The target is the Eaf protein of a Salmonella phage: MSNIDKLNDHELVDLKRDIERELKRRAEGPKITTYYVVSCITDAQHFTDMDCALRCLKRVTEDLMEWVAESPENRDYVNRCTGIVGAKLQVEEMNLDHFNMCVAEKYFDDICYPPETAQ

The starting antibody Fv, with heavy (HC) and light (LC) chains each numbered sequentially: VH: QVQLVQSGAEVKKPGASVKVSCKASGYIFTRYSIHWVRQAPGQGLEWMGYISPKIGYTKYNEKFRGKATMTSDTSASTAYMELSSLRSDDTAVYYCARRGGASFALAYWGQGTTVTVSS VL: DIVMTQSPSTLSASVGDRVTITCKASQDVYDYVAWYQQKPGKAPKLLISDADILQSGVPSRFSGSGSGTEFTLTISSLQPDDFATYFCQQDKKKPWTFGQGTKLEIK

In silico complex, binder last:
Amino acid sequence: MSNIDKLNDHELVDLKRDIERELKRRAEGPKITTYYVVSCITDAQHFTDMDCALRCLKRVTEDLMEWVAESPENRDYVNRCTGIVGAKLQVEEMNLDHFNMCVAEKYFDDICYPPETAQ
Amino acid sequence: QVQLVQSGAEVKKPGASVKVSCKASGYIFTRYSIHWVRQAPGQGLEWMGYISPKIGYTKYNEKFRGKATMTSDTSASTAYMELSSLRSDDTAVYYCARRGGASFALAYWGQGTTVTVSS
Amino acid sequence: DIVMTQSPSTLSASVGDRVTITCKASQDVYDYVAWYQQKPGKAPKLLISDADILQSGVPSRFSGSGSGTEFTLTISSLQPDDFATYFCQQDKKKPWTFGQGTKLEIK
């Protein structure tokens, strides 16, 4: 790139400072934290623990299957809810700052954590 | 901290109605259904049904169909249960409860509302 | 409806005793059984979910076991705070149903 050759010394110092600031920002970048969402038509639970999320998914799926089997009206209701019949597990990510805010706002259903073994 | 706070004790005459409230705090109200459980004096526990605040869906134990009406007000984070045509055998403590995160077991309970029906 | 039958209905025991309460379901409920403790004038307290999952803040002397139709709650060394009424409950199929209760009394 020939444009760097046209910068005066002051402009080069400023560019160097800008580059160093950006590289530092990239090196320190947002830390990603994984969390889990279990959702169906009636409920949406958010977990930080995969085993808790999987237990939830199993239970809500079994409950939905029983509910749909109870009547044609229940089955028709599920079909009208945008075609999602079963429960869904999503794996999501957020940066650490957002995650910490979510913890403070009690966004996650934390009772799935084993209280003595959470290390 | 998840908390369910119920309305105060009621004394009613036969034939009257009563509406018990259950104000939820410490979690996102639409994430969980609110269950109602009855305990007559000196008796065991009976599951009455639940309401989903997210979609307004109700499921009643058939024993209480026509006796109990469950509603909710999402803007107030409050569930309600109305008992109609009260009889002396409706004298009981009425609890609201919410499941934990990963299982359907009822992890959180209101303090109970005593309803006494006497002439 | 699935009937949950507890035994015994009343149990007298001393501090330090090992106590076992049994719950039988009229149908297979897998491991979808919860145990609750209730003291007079108080709401039930969840002790065990899914037959054997100890709840946070519940002392480790409490344990649950079983699957299918037979379930047990065990207190390994009874403490004064454990005198209460205990209920099992199935949450497999609505209507959810509770056992009739077991009153644990001091001998």
């Amino acid at each position: 790139m020939s444009n760097i050759d046209k910068l005066n010394d002051h402009e080069l110092v400023d560019l160097k400072r800008d580059i160093e600031r950006e590289l530092k920002r990239r090196a320190e970048g947002p830390k990603i934290t994984t969390y889990y969402v279990v959702s169906c038509i009636t409920d949406a639970q958010h977990f930080t623990d995969m085993d808790c999320a999987l237990r939830c998914l199993k239970r809500v799926t079994e409950d939905l299957m029983e509910w749909v089997a109870e009547s044609p009206e229940n089955r028709d209701y599920v079909n009208r809810c945008t075609g999602i019949v079963g429960a869904k597990l999503q794996v999501e990510e957020m940066n650490l700052d957002h995650f910490n805010m979510c913890v403070a706002e009690k966004y996650f259903d934390d009772i799935c954590y084993p209280p003595e073994t959470a290390q | 901290q998840v908390q369910l706070v119920q309305s105060g004790a009621e004394v009613k005459k036969p034939g009257a109605s009563v509406k018990v409230s259950c104000k939820a705090s410490g979690y996102i109200f639409t994430r969980y259904s609110i269950h109602w459980v009855r305990q007559a004096p000196g008796q065991g526990l009976e599951w009455m049904g639940y309401i989903s605040p997210k979609i307004g869906y109700t499921k009643y134990n058939e024993k209480f169909r026509g006796k109990a009406t469950m509603t909710s007000d999402t803007s107030a984070s409050t569930a309600y249960m109305e008992l109609s045509s009260l009889r002396s055998d409706d004298t009981a403590v009425y609890y609201c409860a919410r499941r934990g995160g990963a299982s359907f077991a009822l992890a959180y309970w209101g303090q109970g509302t005593t309803v006494t029906v006497s002439s | 409806d699935i009937v949950m039958t507890q035994s015994p209905s009343t149990l007298s025991a001393s501090v330090g005793d090992r106590v076992t309460i049994t719950c039988k379901a009229s149908q297979d409920v897998y491991d979808y059984v919860a145990w609750y403790q209730q003291k007079p004038g108080k709401a039930p307290k969840l002790l065990i979910s899914d037959a054997d999952i100890l709840q946070s803040g519940v002392p480790s002397r409490f344990s649950g076991s079983g699957s299918g139709t037979e379930f047990t709650l065990t207190i390994s060394s009874l403490q004064p705070d454990d005198f209460a009424t205990y209920f099992c409950q199935q949450d497999k199929k609505k209507p959810w149903t509770f056992g009739q209760g077991t009153k644990l009394e001091i001998k």

Every structure and change in binding described here is a prediction rather than a measurement.

## Round 1: HC S33G/K54R/Y57D

Is HC S33G/K54R/Y57D worth pursuing for binding?

Result: No, it is predicted to bind slightly worse, so the starting design remains the current lead.

In CDR-H2, HC Tyr57 rests against target Trp67 and hydrogen-bonds to it, whereas aspartate engages Tyr77 instead. Arginine at HC 54 adds a bond to the target's Asp43 backbone but loses lysine's packing on Ile41 and Thr42. HC 33 only grazes Asp43 either way. The lost aromatic contact is one plausible cost.

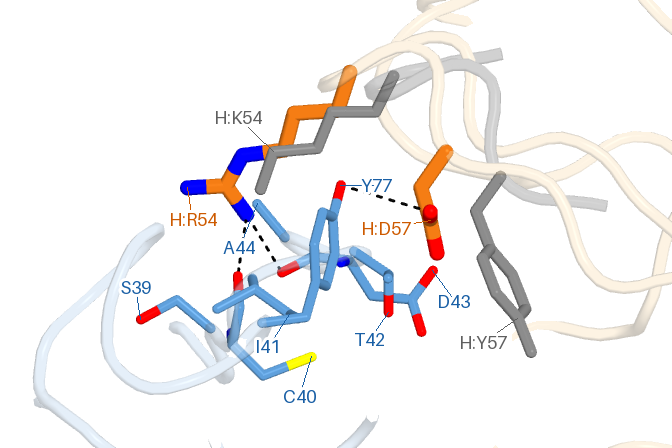
HC K54R/Y57D near target Cys40, Thr42, Asp43 and Tyr77, with old side chains gray, new ones orange and target residues blue. Dashes in these pictures mark polar contacts in a single prediction; the text follows the consensus of the predictions, so the two can differ.

## Round 2: HC S52I, LC Y32E

Can HC S52I with LC Y32E out-bind the current lead?

Result: No, it falls short in the prediction.

LC Tyr32, in CDR-L1, hydrogen-bonds to target Lys58 and Glu62. Glutamate forms salt bridges with Lys58 and Arg59 but puts a negative charge beside Glu62, which may offset them. Isoleucine at HC 52 meets target Thr42 as serine does, although nearby HC Lys54 loses contact with that residue.

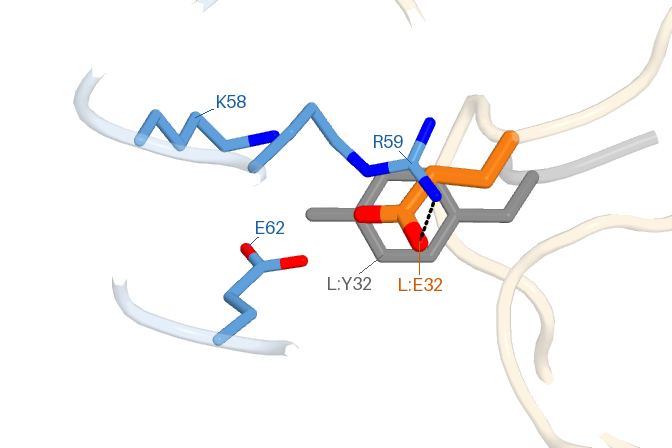
LC Y32E beside target Lys58, Arg59 and Glu62.

## Round 3: HC S52L/I55M/A102W

In which direction does HC S52L/I55M/A102W push binding?

Result: Slightly downward, as modelled.

In CDR-H3, HC Ala102 sits against target Cys52 and Arg55, and tryptophan extends that reach to Phe47, Ile111 and Cys112. Methionine at HC 55 keeps isoleucine's partners. However, leucine at HC 52 leaves target Thr42, and LC Asp50 loses its salt bridge to Arg59. The extra packing may not repay these losses.

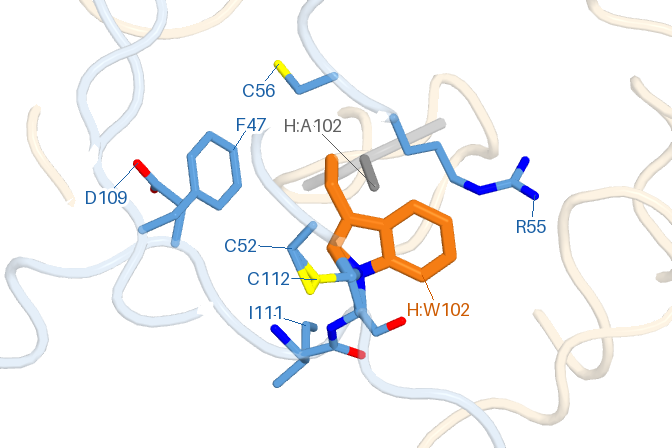
HC A102W among target Phe47, Cys52, Arg55, Ile111 and Cys112.

## Round 4: HC Y32Q/I55N/R99L

How does HC Y32Q/I55N/R99L change binding?

Result: It erodes predicted binding.

HC Tyr32, in CDR-H1, lies against target Gln45 and Asp109 and bonds to the latter; glutamine offers only a hydrogen bond to Gln45. Asparagine at HC 55 gives up close packing on target Thr42 and Tyr77, and leucine cannot reproduce HC Arg99's bond to Gln45. Any of these losses could contribute.

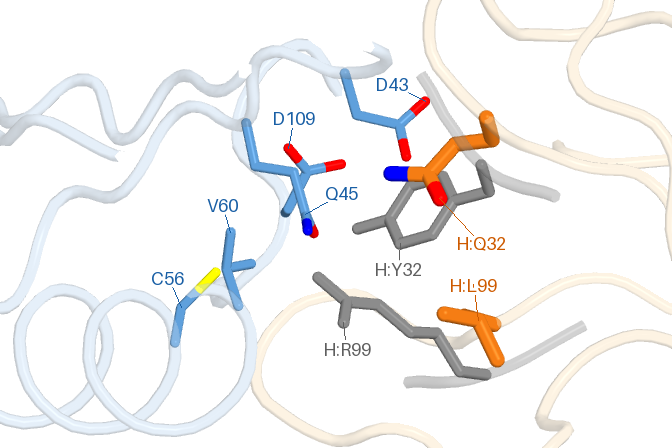
HC Y32Q/R99L near target Asp43, Gln45 and Asp109.

## Round 5: HC G100W/A102M, LC K94N

Should we expect HC G100W/A102M with LC K94N to boost binding?

Result: No, the prediction is a probable decline.

Both enlarged CDR-H3 residues reach target Tyr113, but HC Arg99 and HC Phe104 lose contacts with Gln45 and Val60, respectively. In CDR-L3, asparagine trades LC Lys94's salt bridge with target Asp63 for hydrogen bonds to Glu66 and Glu70. HC Lys59's bridge to Glu70 also disappears, so poorer charge pairing along this acidic helix may matter.

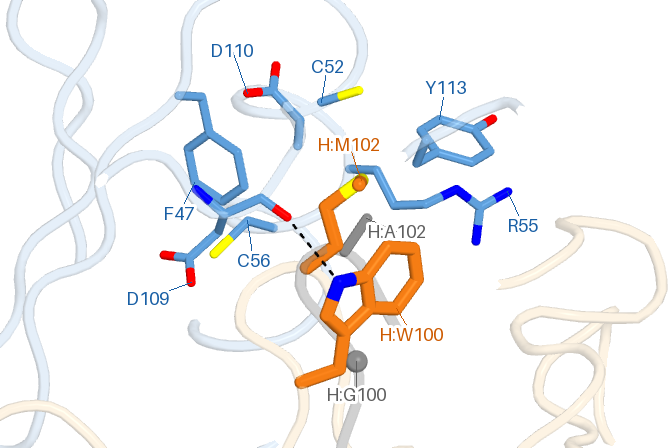
HC G100W/A102M near target Phe47, Cys52, Asp109 and Tyr113.

## Round 6: HC G26D, LC S56H/K93Y

Is HC G26D with LC S56H/K93Y worth pursuing?

Result: Not for binding, which is predicted to be about the same. The current lead stays.

Tyrosine at LC 93 settles against target Glu66, which lysine only brushes. HC Asp26 and LC His56 merely skim target Lys106 and Pro115, suggesting that these positions are too peripheral to matter much.

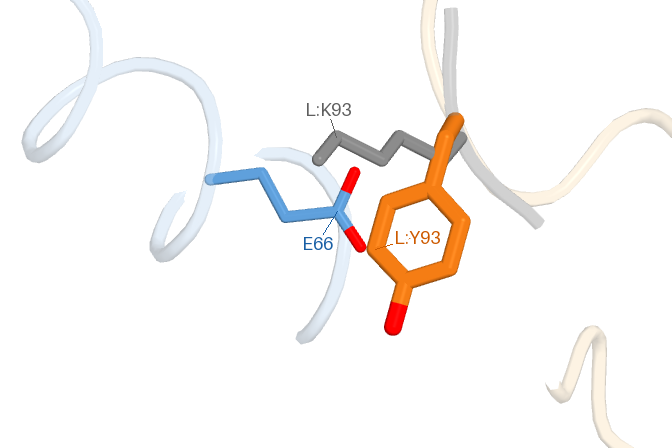
LC K93Y beside target Glu66.

## Round 7: HC R31V/K59R/G101L

Can HC R31V/K59R/G101L out-bind the current lead?

Result: No, its predicted binding falls far short.

The variant cannot be placed reliably on the target, so its contacts offer no explanation. In the current lead, HC Arg31 engages target Ala44, Gln45, His46, Tyr107 and Asp109, while HC Lys59 pairs with Glu70. HC Gly101 lies near target Gln45, Phe47 and Cys56, where leucine might not fit, but no single replacement can be blamed.

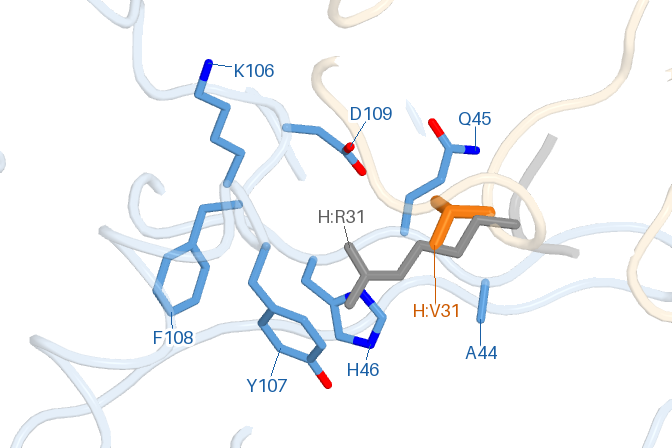
HC R31V with target Ala44, Gln45, His46, Tyr107 and Asp109.

## Round 8: LC Y32W

Which way does LC Y32W push binding?

Result: Downward, by prediction.

Tryptophan preserves tyrosine's packing against target Arg59 and Glu62 but loses the hydrogen bonds to Lys58 and Glu62. LC Asp91's backbone bond to Arg59 goes too. This charged helix seems to prefer a ring that carries a well-placed hydroxyl.

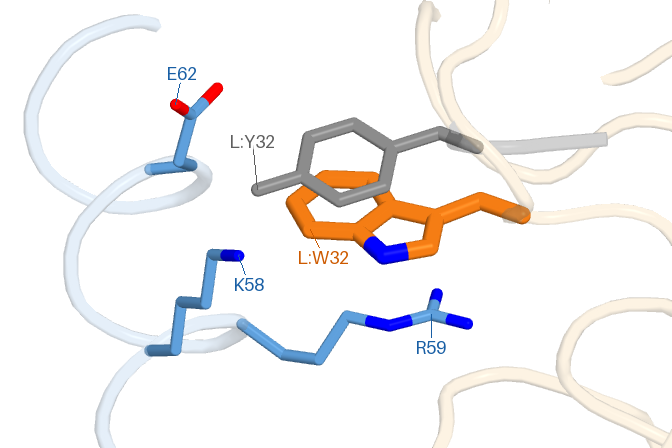
LC Y32W beside target Lys58, Arg59 and Glu62.

## Round 9: HC K54L/Y57F/A102S

Briefly, what does HC K54L/Y57F/A102S do to binding?

Result: It weakens modelled binding.

Leucine at HC 54 cannot make lysine's bond to the target's Cys40 backbone. Phenylalanine at HC 57 still leans on target Trp67 but lacks the hydroxyl to bond with it. The more polar serine at HC 102 keeps target Cys52 and loses Arg55. Their individual costs cannot be separated here.

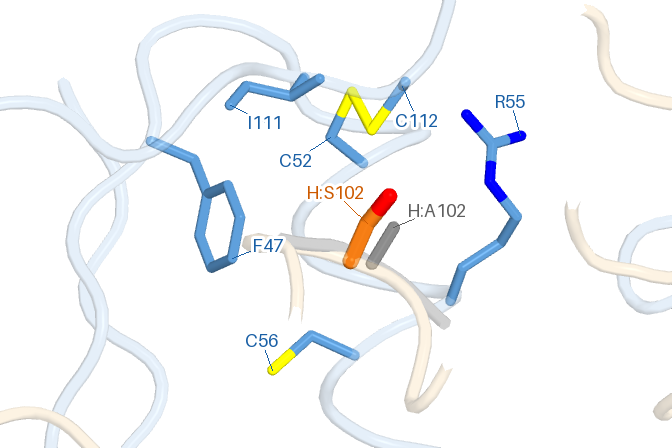
HC A102S among target Phe47, Cys52, Arg55 and Cys56.

## Round 10: LC D31E

Should we expect LC D31E to boost binding?

Result: Yes, a slight boost is predicted, and this variant becomes the current lead.

LC Asp31, in CDR-L1, has no consistent partner. Glutamate carries the same charge one carbon farther out, apparently enough to form the new salt bridge with target Lys58. LC Tyr32 loses its own bond to Lys58, which may limit the gain.

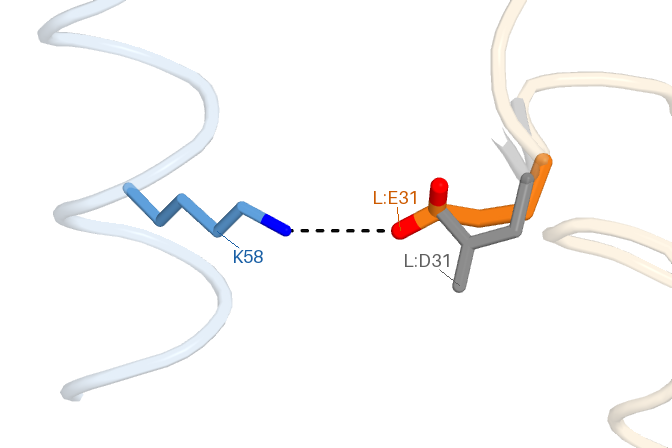
LC D31E beside target Lys58.

## Round 11: HC A102S, LC E31D

Is HC A102S with LC E31D worth pursuing?

Result: No, it is expected to bind slightly worse.

Restoring aspartate at LC 31 removes the bridge to target Lys58. Serine at HC 102 retains only target Cys52, whereas alanine also meets Arg55 and Cys56. Undoing the previous gain could explain the decline by itself, leaving serine's share uncertain.

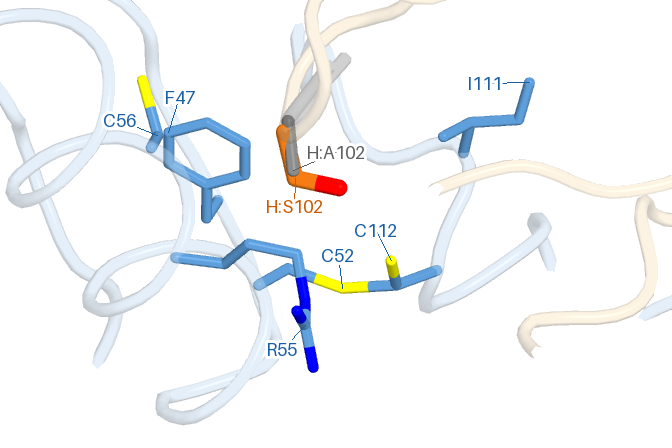
HC A102S near target Cys52, Arg55 and Cys56.

## Round 12: HC K54R

Can HC K54R alone out-bind the current lead?

Result: No, the prediction is roughly a tie, and the replacement is not kept.

Like lysine, arginine rests on target Ile41 and Thr42 and bonds to the backbone of Cys40 and Ile41. It also reaches the Asp43 backbone, but that extra hydrogen bond brings no evident benefit.

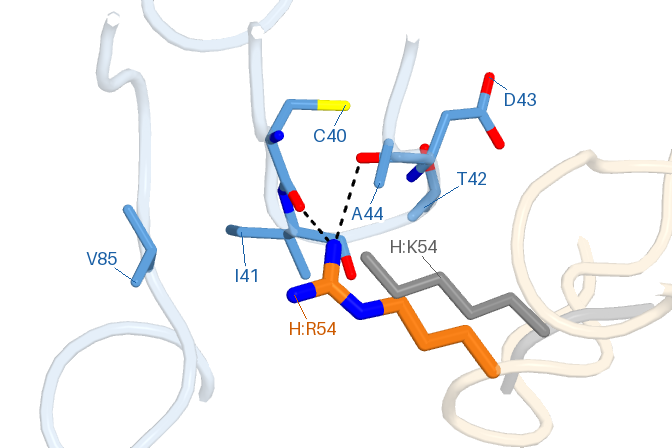
HC K54R alongside target Cys40, Ile41, Thr42 and Asp43.

## Round 13: HC K54G

In which direction does HC K54G push binding?

Result: Nowhere much; computed binding stays put, as does the current lead.

Glycine surrenders lysine's hydrogen bonds and packing, leaving a glancing contact with target Thr42. Together with round 12, this suggests that those bonds add little overall, perhaps because water satisfies the same groups equally well.

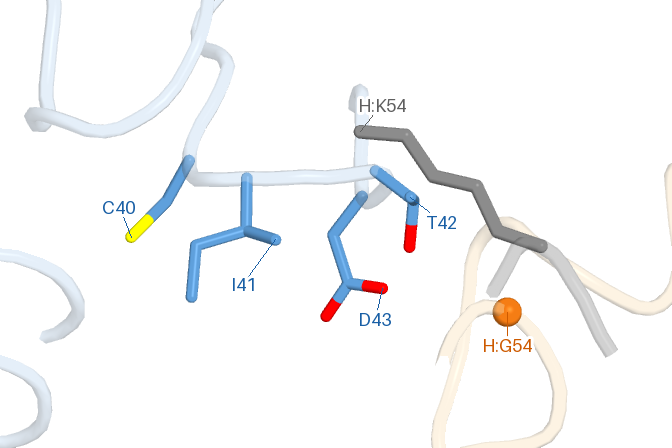
HC K54G alongside target Cys40, Ile41 and Thr42.

## Round 14: LC D50Y

In short, how does LC D50Y change binding?

Result: It erodes binding in the model.

LC Asp50, in CDR-L2, forms a salt bridge with target Arg59. Tyrosine instead lies against Arg55 and Arg59 and bonds to the Arg55 backbone. Beside these arginines, a negative charge appears more valuable than added surface.

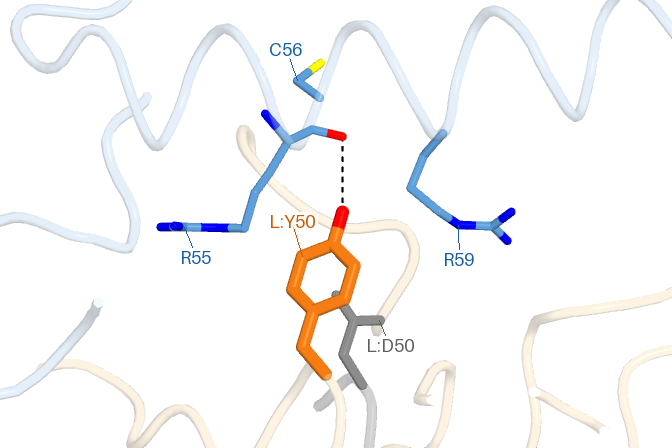
LC D50Y near target Arg55, Cys56 and Arg59.

## Round 15: LC Y32W

With LC Glu31 now next door, should we expect LC Y32W to boost binding?

Result: No, expect a decline.

Tryptophan covers target Lys58, Arg59 and Glu62 but loses tyrosine's hydrogen bond to Glu62. That loss is shared with round 8, making it the likeliest explanation for both outcomes.

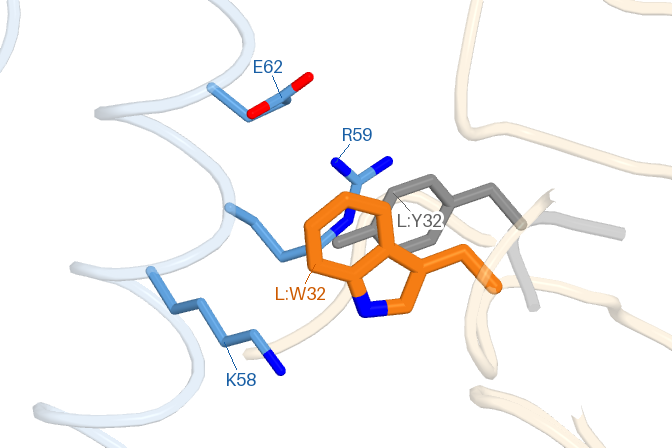
LC Y32W with target Lys58, Arg59 and Glu62.

## Round 16: HC I55F/Y57F/A102S

Is HC I55F/Y57F/A102S worth pursuing for binding?

Result: No, it is predicted to bind worse.

Phenylalanine at HC 55 makes firmer contact with target Thr42, but HC 57 loses its bond to Trp67, and HC 102 loses Arg55 and Cys56. The antibody also shifts on the target. Round 9 shares Y57F/A102S, casting suspicion on that pair without isolating either.

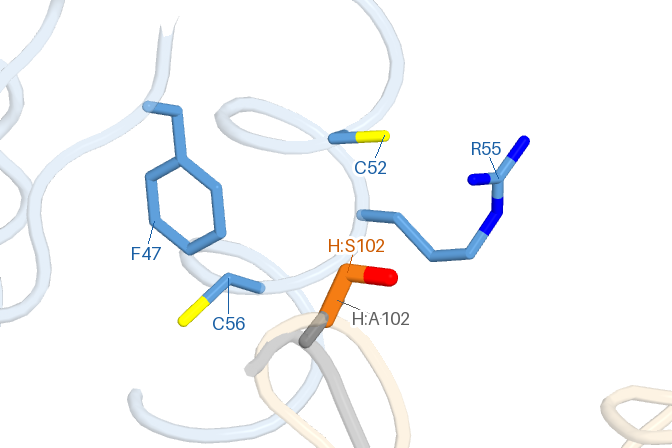
HC A102S beside target Phe47, Cys52, Arg55 and Cys56.

## Round 17: HC R31N, LC E31D/K93Y

Can HC R31N with LC E31D/K93Y out-bind the current lead?

Result: Yes, by a slight predicted margin, and all three replacements carry forward.

Asparagine at HC 31 keeps the packing and backbone bond with target Ala44 but sheds arginine's contacts with Gln45, His46 and Tyr107. LC 31 loses its bridge to target Lys58, and LC 93 loosens against Glu66. Elsewhere, HC Ile55 gains packing on target Thr42 and Tyr77, and LC Ile53 on Cys112. The contacts do not clearly explain the improvement.

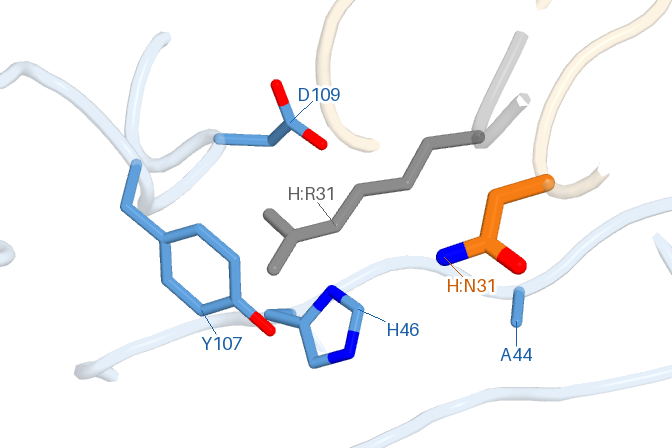
HC R31N near target Ala44, His46, Tyr107 and Asp109.

## Round 18: HC S52A/K54R

Which way does HC S52A/K54R push binding?

Result: Upward in the prediction, making this the current lead.

Alanine at HC 52 meets target Thr42 as serine does. Arginine at HC 54 keeps Thr42 but loses Cys40 and Ile41, while HC Ile55 picks up Ile41. Since K54R alone ties in round 12, a small nonpolar residue at HC 52 may be what helps, although the background differs and S52A is never tested alone.

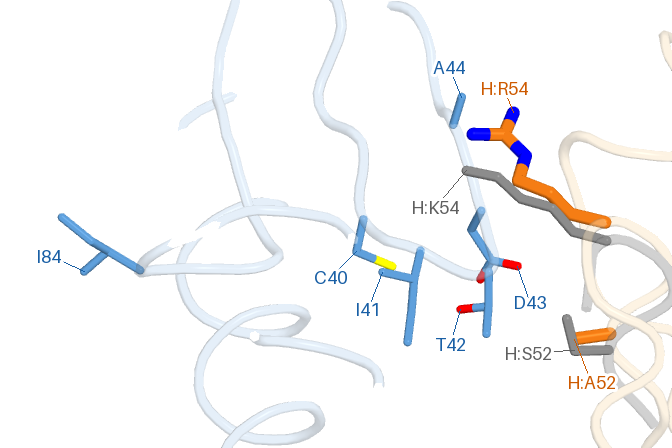
HC S52A/K54R alongside target Cys40, Ile41, Thr42 and Asp43.

## The final design

The best design comes from round 18. It carries HC R31N/S52A/K54R and LC K93Y, with LC 31 back at aspartate. It is predicted to bind far better than the start, with moderate confidence in the modelled interface.

Its sequence is: VH: QVQLVQSGAEVKKPGASVKVSCKASGYIFTNYSIHWVRQAPGQGLEWMGYIAPRIGYTKYNEKFRGKATMTSDTSASTAYMELSSLRSDDTAVYYCARRGGASFALAYWGQGTTVTVSS VL: DIVMTQSPSTLSASVGDRVTITCKASQDVYDYVAWYQQKPGKAPKLLISDADILQSGVPSRFSGSGSGTEFTLTISSLQPDDFATYFCQQDKYKPWTFGQGTKLEIK

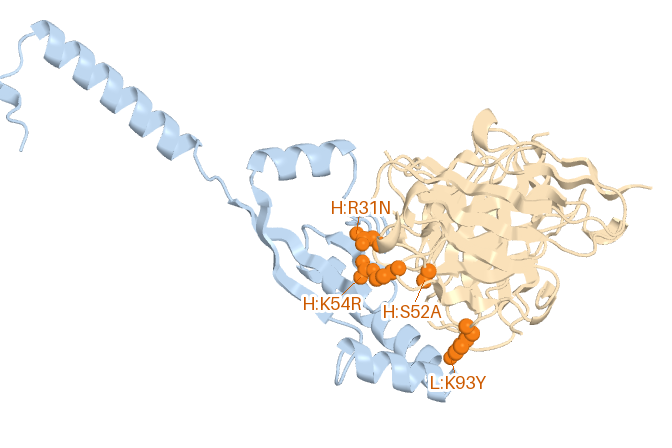
The whole final complex, with the target pale blue, the binder pale orange and side chains that differ from the start as orange spheres.

## What Eaf wants from a binder

Along the target's helical face, the predictions favor matched charges and aromatic rings that also hydrogen-bond. Single replacements give the clearest support to LC Tyr32, facing target Glu62, and LC Asp50, near target Arg59. The final model also pairs LC Asp91 with Arg59, LC Lys94 with Asp63, HC Lys59 with Glu70, and HC Tyr57 with Trp67. HC Phe104, never varied, covers target Arg59, Val60 and Asp63.

Around target Ile41 and Thr42, the favored design offers nonpolar packing from HC Ala52 and HC Ile55, while HC 54 tolerates very different side chains. HC Asn31 holds target Ala44, and polar groups at HC 32, 33, 98 and 99 serve target Asp43, Gln45 and Asp109. HC Gly101 and HC Ala102 stay small.

The predictions argue against trading LC Tyr32's hydroxyl or LC Asp50's charge for bulk. More tentatively, because these changes come only in combinations, they disfavor large residues at HC 52 or HC 100 to 102, serine at HC 102, and loss of the tyrosine at HC 57.